Mutating a minibinder against a TetR family C-terminal domain

The target was the C-terminal domain-containing protein of a TetR family transcriptional regulator from Alphaproteobacteria: MWRAAADEIVEDADPREALGSYIDTKMELARTRPYGSMVWANEIIQGAPIVQDYLETELRSWTEERVNVIHKWIAAGKIRPISPKHLLFTIWATTQHYADFKHQISTLNEGSDLNDAQWEETKQAVKELLLFGICH

The starting design was a helical minibinder of 77 residues: EDVEELLKEKANDPDFIKFLFKLMIKYRKFLKKNSGDDDESSEEKFDKFLKKISDSSPFSGLTKELFKEFIEHPQIM

Predicted starting complex, target first:
């Protein structure tokens, strides 16, 4: 389930392990649940005509809780300073691309979905790109 | 699973998609009104919700599972 993905972002966790696990889970959900992601993406692109209150309440609260954990990691010297909100936005944008733009990716992969080996390589590349500059 | 295939089939039906999101919003309001029971599972809370909305009692099988997975699943999280 998508809701369990960020449970590992907690104050006592090692940031590389917690963020790496979060990215892995988001990538696996993008692979296995692309149409759920596409439905959300389309609603947001249209300006959230139905879900605006959800964005302003539940998503905002959830986001700020994770932002606070990342601030604590920074204050403890566990990761380099970075905007915690922009880190989350970047993780979401990068991982969800593989669901929301699945057709474009398949087209650019010679007409086929990424296979298991390609998917594993992609997950590792996403983690390396996102975490290299912030984790020790 | 069959839930994702059902959603693929229904994703281009704007009335279904509006209903799905409106159901999610109703469930969110239900959860806020009934927020005192931390021991209930998500399935128990969802079943209570379905009993409270009388026109939704026909939910069964895969359609019920789709709604449950979608309304508990903030796609951005």
């Amino acid at each position: 389930m998508w809701r369990a993905a960020a449970d590992e972002i907690v104050e006592d966790a090692d940031p590389r392990e917690a963020l790496g696990s979060y990215i892995d889970t988001k990538m696996e959900l993008a692979r296995t649940r692309p149409y759920g992601s596409m439905v959300w993406a389309n609603e947001i692109i249209q300006g959230a005509p139905i879900v605006q209150d959800y964005l302003e309440t539940e998503l905002r609260s959830w986001t700020e809780e994770r932002v606070n954990v990342i601030h604590k990691w920074i204050a403890a010297g566990k990761i380099r300073p970075i905007s915690p909100k922009h880190l989350l936005f970047t993780i979401w944008a990068t991982t969800q691309h593989y669901a929301d733009f699945k057709h474009q990716i398949s087209t650019l992969n010679e007409g086929s979905d990424l296979n298991d080996a390609q998917w594993e390589e992609t997950k590792q590349a996403v983690k390396e790109l996102l975490l290299f500059g912030i984790c020790h | 699973e069959d839930v994702e295939e059902l959603l693929k089939e229904k994703a281009n039906d704007p009335d279904f998609i509006k209903f799905l999101f409106k159901l999610m919003i109703k469930y969110r309001k239900f959860l806020k009104k009934n927020s005192g029971d931390d021991d209930e599972s998500s399935e128990e809370k969802f079943d209570k919700f379905l009993k409270k909305i009388s026109d939704s009692s026909p939910f069964s099988g895969l359609t019920k599972e789709l709604f449950k997975e979608f309304i508990e699943h903030p796609q951005i999280m």

The site was mostly helical. The binder's first helix lay against target Y35 and V39, its second reached I50, V51 and Y54, and its fourth helix and tail approached W2, K26, R33 and W62. Every structure and change in binding described here was computed, not measured. Each design was built from the best so far, the current lead, and compared with it.

The first design was K8→F/S42→E/E69→Q. K8 had rested on target Y35, S42 had no steady partner, and E69 formed a salt bridge with target R33. The prediction was for tighter binding, and this became the current lead. In a shifted pose, F8 covered target Y35 and M38, E42 reached W2, and Q69 hydrogen bonded to the backbone of Y35 and G36. A ring plausibly suited that nonpolar patch better than lysine, though the credit could not be divided.

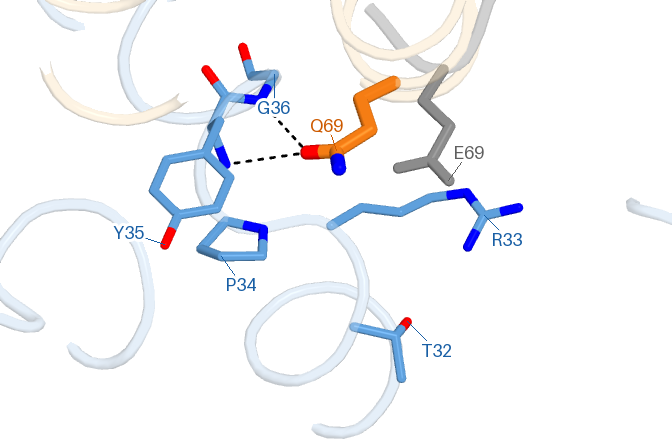
E69→Q near target R33, Y35 and G36, with the old binder laid onto the new pose, the old side chain gray, the new one orange and target residues blue. Here and below, any dashes link polar atoms that lie close in one sampled model; the text counts only contacts that most of the models share.

Next came F21→A/M77→F. F21 had spread across target V39, W40, E43, I50 and V51, while M77 touched W62 and W92. Introducing the pair greatly increased predicted affinity, and both were kept. A21 touched only target I50, F77 met W2, and binder K32 gained a salt bridge to target E58. Removing a bulky ring may have let the helix settle, but the contacts did not clearly explain so large a gain.

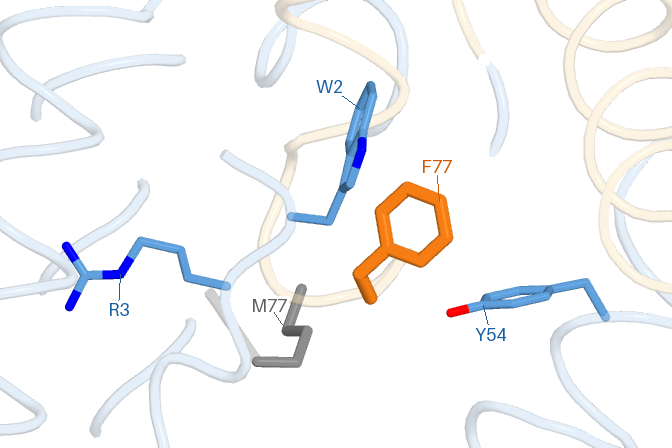
M77→F beside target W2, R3 and Y54, with the old binder laid onto the new pose.

A11→F replaced an alanine that sat against target Y35 and M38, with its backbone hydrogen bonded to N42. With it in place, the modelled engagement was far worse, and it was dropped. No reliable pose emerged. Most likely the first helix lay too close to the target to accommodate a ring here.

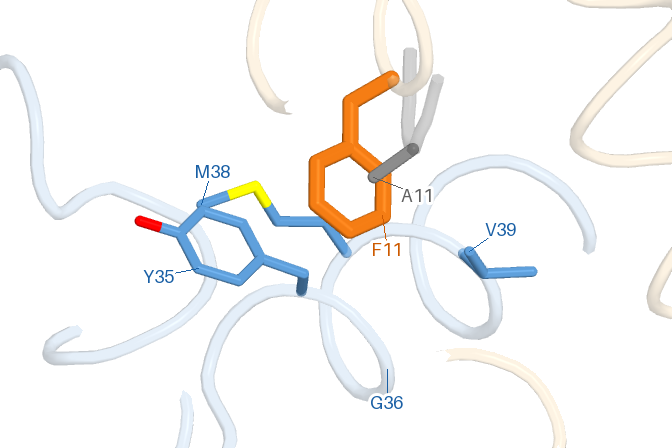
A11→F laid onto the earlier pose, near target Y35, M38 and V39.

In I17→K/R28→M/F70→Q, I17 had touched target N42 and E43, R28 had leaned on Y54 and paired with E58, and F70 had covered V39 and W40. The predicted interface was far poorer, so the current lead stayed. The binder could not be placed with confidence. Making two hydrophobic contact residues polar was a plausible cause, though none of the mutations was tested alone.

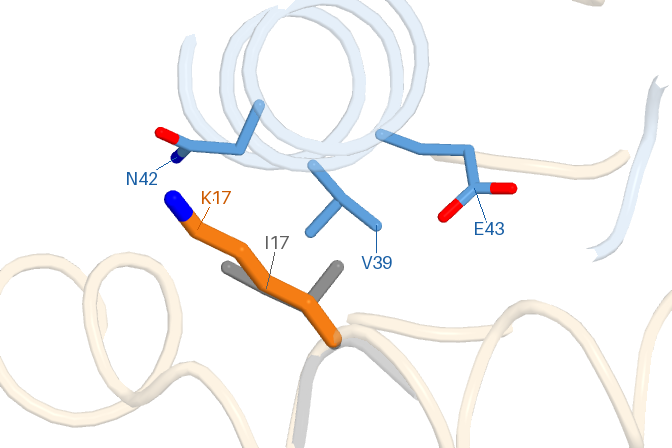
I17→K laid onto the earlier pose, near target V39, N42 and E43.

A11→N/H73→S changed the alanine beside target Y35 and M38, along with a histidine that lay against W40 and hydrogen bonded to S37. Computed affinity fell sharply, and the pair was discarded. Again there was no dependable pose. Asparagine may have crowded position 11, as phenylalanine seemed to, but losing the histidine could also have mattered.

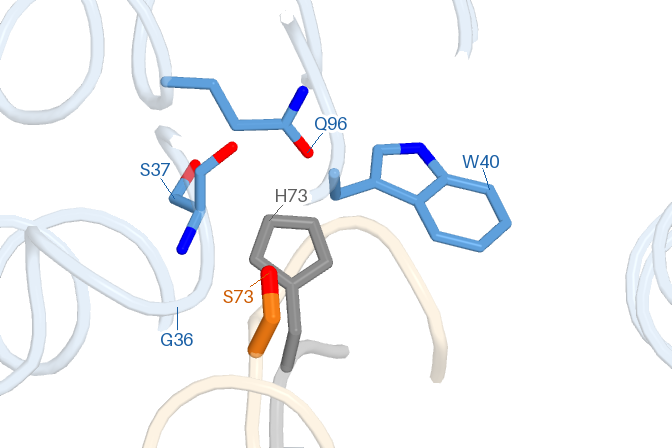
H73→S with target G36, S37, W40 and Q96.

P74→V replaced a fourth-helix proline touching target K26 and L29. This binder was predicted to bind more strongly and became the current lead. V74 lay against target W40 and Y54, and binder E65 gained a salt bridge to target R33, although Q69 and H73 each lost a hydrogen bond. Valine probably helped by offering the aromatic rings a branched hydrophobic group and restoring the backbone NH that proline lacks.

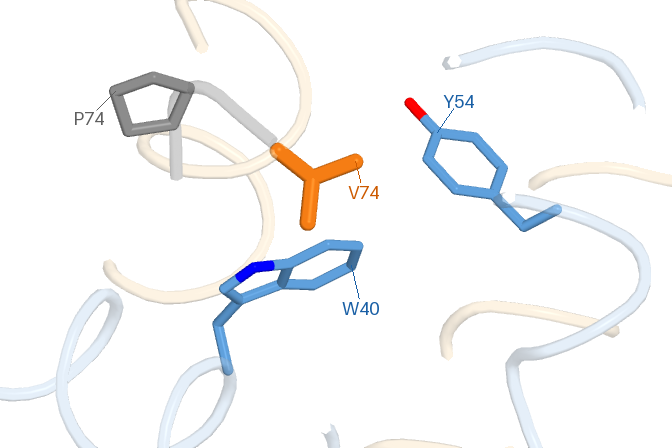
P74→V beside target W40 and Y54, with the old binder laid onto the new pose.

The following design was G61→D/Q75→K/I76→A. G61 had no steady contact, Q75 touched target W2 and R3, and I76 touched W2 and L29. Its predicted binding was about indistinguishable from the current lead's, so it was not adopted. D61 stayed clear, K75 kept target W2, and A76 made a backbone hydrogen bond to K26. The isoleucine side chain appeared dispensable.

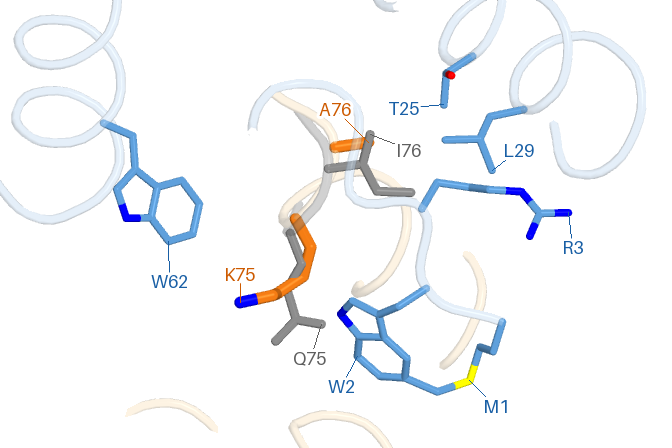
I76→A/Q75→K near target W2, R3 and L29.

F8→Y/M24→F/Q75→K altered the residues facing target Y35 and M38, V51 and Y54, and W2 and R3, respectively. Introducing them left predicted affinity essentially unchanged, and the current lead remained. Y8 and F24 kept their predecessors' partners, and K75 held on to target W2. The new rings seemed to cover much the same surface as before.

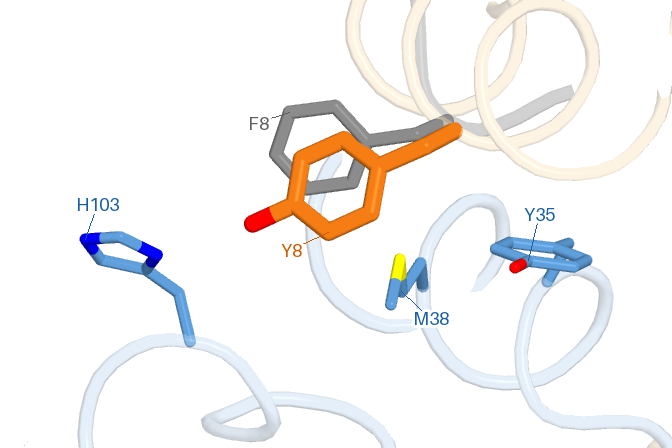
F8→Y with target Y35, M38 and H103.

In L7→V/E72→V, L7 had rested on target Y35, while E72 had touched W2 and formed a salt bridge with R33. With both valines in place, the target was engaged far less well in the model, and neither was kept. The pose was different: V7 had no steady partner, and V72 sat by target W40, V51 and Y54. Trading a charge for a hydrophobic group may have favored another arrangement, or the shorter V7 may have loosened the first helix.

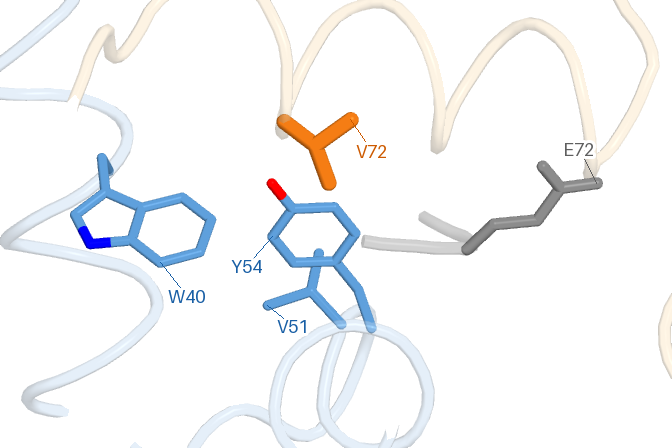
E72→V beside target W40, V51 and Y54, with the old binder laid onto the new pose.

Then came E4→P/M24→F/I25→V. E4 had hydrogen bonded to target Y35, M24 lay on V51 and Y54, and I25 touched V51. The computed interface was about equal to the current lead's, which was retained. P4 bonded to target Y35 through its backbone, F24 kept both partners, and V25 only grazed I50. Proline is often tolerated in a helix's first turn, which may explain the lack of a penalty.

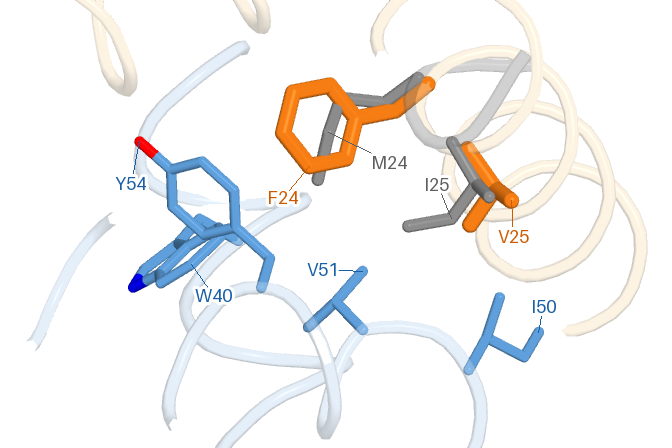
M24→F/I25→V with target W40, I50, V51 and Y54.

L7→M/I25→L/L66→F changed L7 on target Y35, I25 on V51, and L66 on Y35 and V39. Predicted affinity dropped steeply, and the design was set aside. The pose shifted, with M7 still on target Y35 and L25 reaching I50, V51 and Y54. F66 had no steady contact, and binder F8 left target Y35 and M38. Disturbed packing around Y35 was a likely cause, though no single mutation could be blamed.

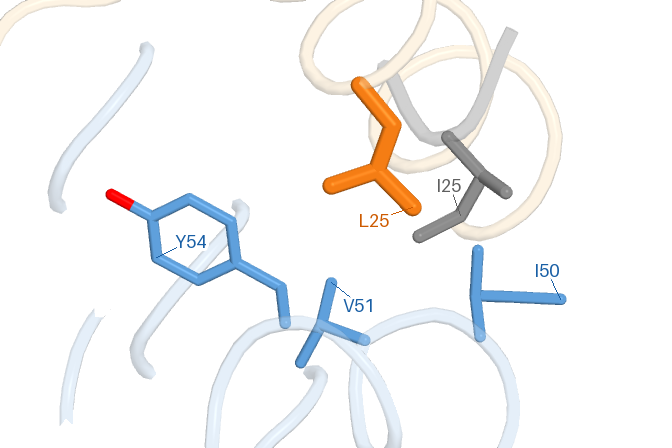
I25→L beside target I50, V51 and Y54.

In E43→Q/Q75→R/I76→A, all three original residues touched target W2, with Q75 also on R3 and I76 on L29. This binder was expected to bind about as strongly as the current lead and did not replace it. Q43 lost steady contact, A76 merely brushed the target, and R75 kept W2 while forming a backbone hydrogen bond with target A4. These peripheral side chains apparently contributed little.

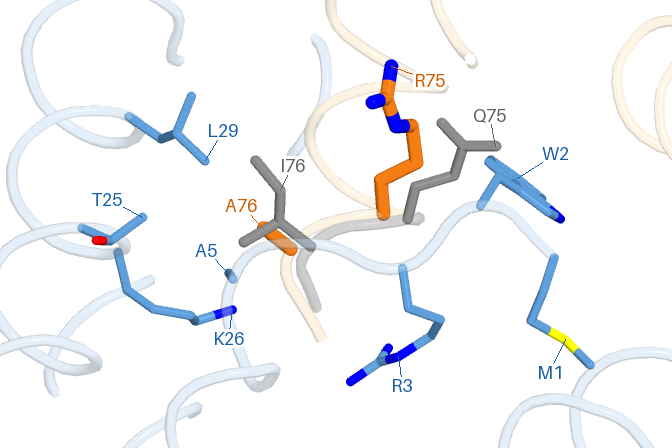
I76→A/Q75→R near target W2, R3, K26 and L29.

F8→Y/M24→F revisited the residues on target Y35 and M38 and on V51 and Y54, this time with Q75 intact. The prediction was neither clearly tighter nor looser, and the current lead stood. Both rings preserved those contacts, suggesting that the earlier result had not depended on K75.

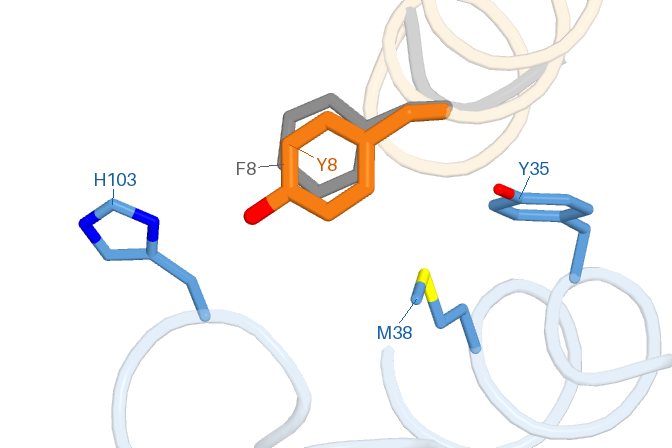
F8→Y with target Y35, M38 and H103.

F8→L/K18→I/M24→W changed the same two positions plus K18, which touched target I50. Introducing these decreased predicted affinity, and they were left behind. L8 and I18 kept the old partners, but W24 touched target Y54 without V51. Tryptophan may have been too large where phenylalanine fitted, or leucine may have covered Y35 less well than a ring.

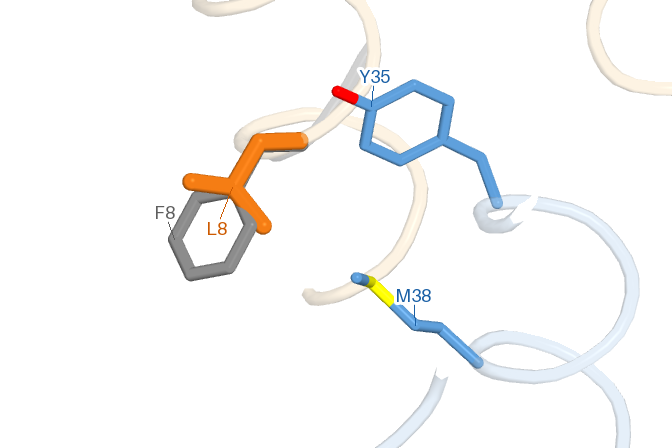
F8→L beside target Y35 and M38.

Next was I17→V/R28→I/F77→L. In the current lead, I17 touched target N42 and E43, and R28 paired with D53 while lying along Y54 and E58. F77 now sat among target W40, L59 and W92, its backbone bonded to Y22 and K26. With the mutations in place, modelled engagement was about as good, and the current lead was kept. V17 and L77 preserved the side-chain contacts, while I28 touched target W2 and Y54. The salt bridge seemed replaceable, and leucine appeared adequate for the hydrophobic pocket.

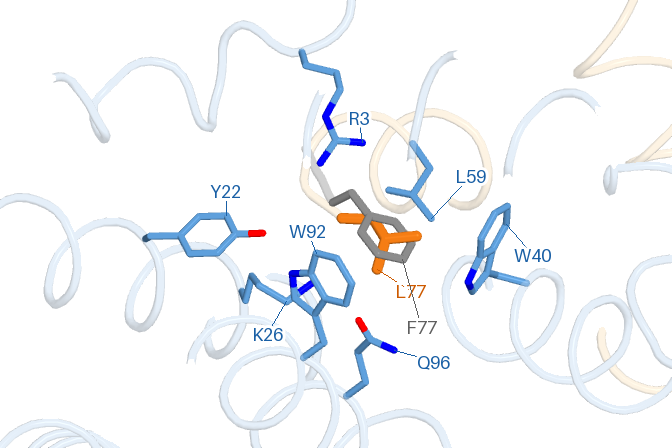
F77→L among target Y22, K26, W40, L59 and W92.

P58→G/Q75→K changed a loop proline with no steady contact and the glutamine on target W2 and R3. The predicted interface was much the same, so neither was carried forward. G58 stayed away from the target and K75 only skimmed target A4, suggesting that position 75 bore little of the binding.

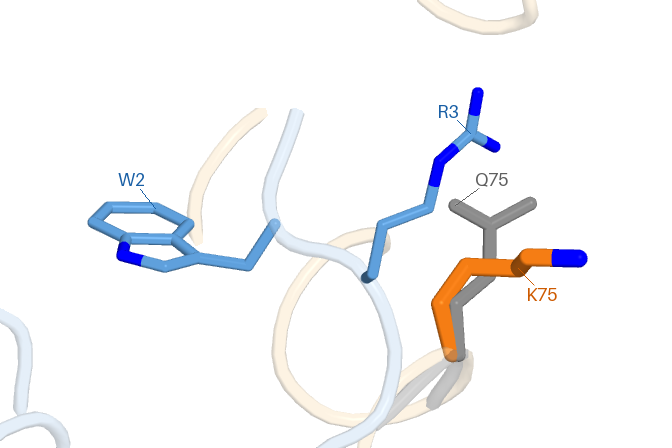
Q75→K near target W2 and R3.

I17→V/Q75→K altered the residues touching target N42 and E43 and target W2 and R3. Computed affinity held roughly steady, and the current lead stayed. V17 kept its neighbors and added target V39, while K75 touched W2. A slightly smaller hydrophobic group seemed sufficient at 17.

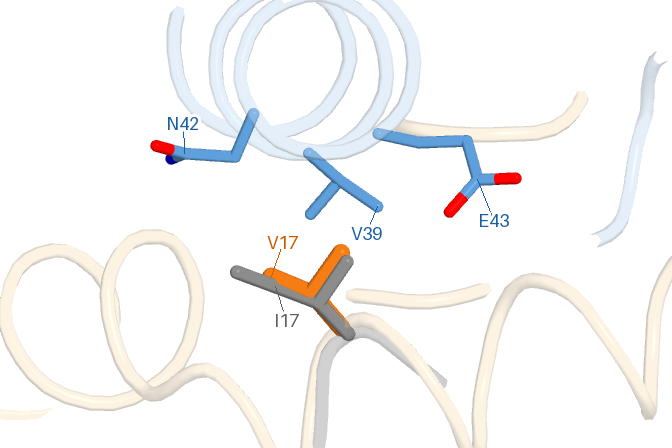
I17→V with target V39, N42 and E43.

S35→A/Q75→K combined a loop serine that had no steady partner with the glutamine on target W2 and R3. This binder was predicted to bind about as strongly as the current lead and was not adopted. A35 remained off the interface and K75 touched target W2, so probably little that mattered had changed.

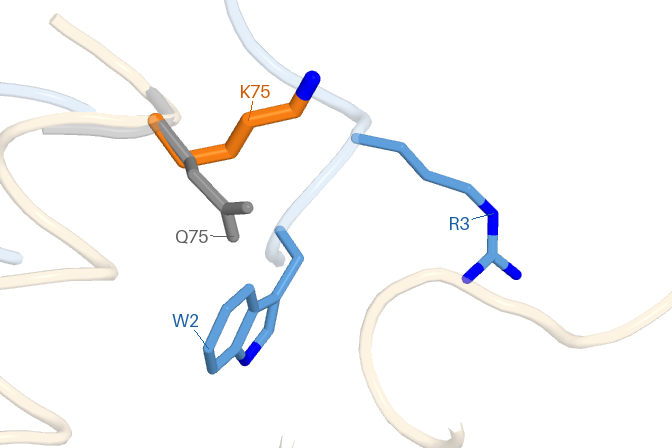
Q75→K beside target W2 and R3.

The best design overall carried K8→F/F21→A/S42→E/E69→Q/P74→V/M77→F. It had a confidently modelled interface and was predicted to bind far better than the start.

Its sequence was: EDVEELLFEKANDPDFIKFLAKLMIKYRKFLKKNSGDDDESEEEKFDKFLKKISDSSPFSGLTKELFKQFIEHVQIF

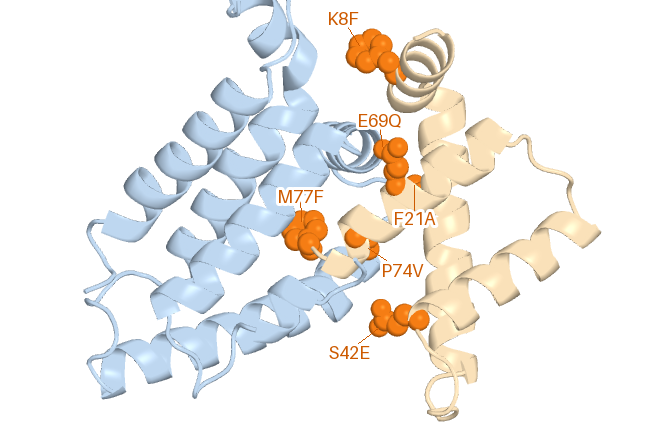
The whole final complex, with the target pale blue, the binder pale orange and side chains that differ from the start as orange spheres.

The predictions favored close hydrophobic packing around target Y35, M38 and V39. That meant phenylalanine or tyrosine at binder position 8, a small alanine at 11, and leucines at 7 and 66, which were changed only in combinations that fared badly. Along target N42, E43, I50, V51 and Y54, they favored isoleucine or valine at 17, alanine at 21, and methionine or phenylalanine at 24. Around target W40, they preferred valine to proline at 74 and accepted phenylalanine or leucine at 77, with F70 and H73 alongside. Target R33 was met by polar partners in binder E65, Q69 and E72.

Binder positions 75 and 76 were forgiving, as were loop positions 35 and 58. The clearest thing to avoid was bulk at 11. Polar replacements at 17 and 70, serine at 73, valine at 72 and tryptophan at 24 also accompanied weaker predicted binding, but always together with other mutations, so those warnings were less certain.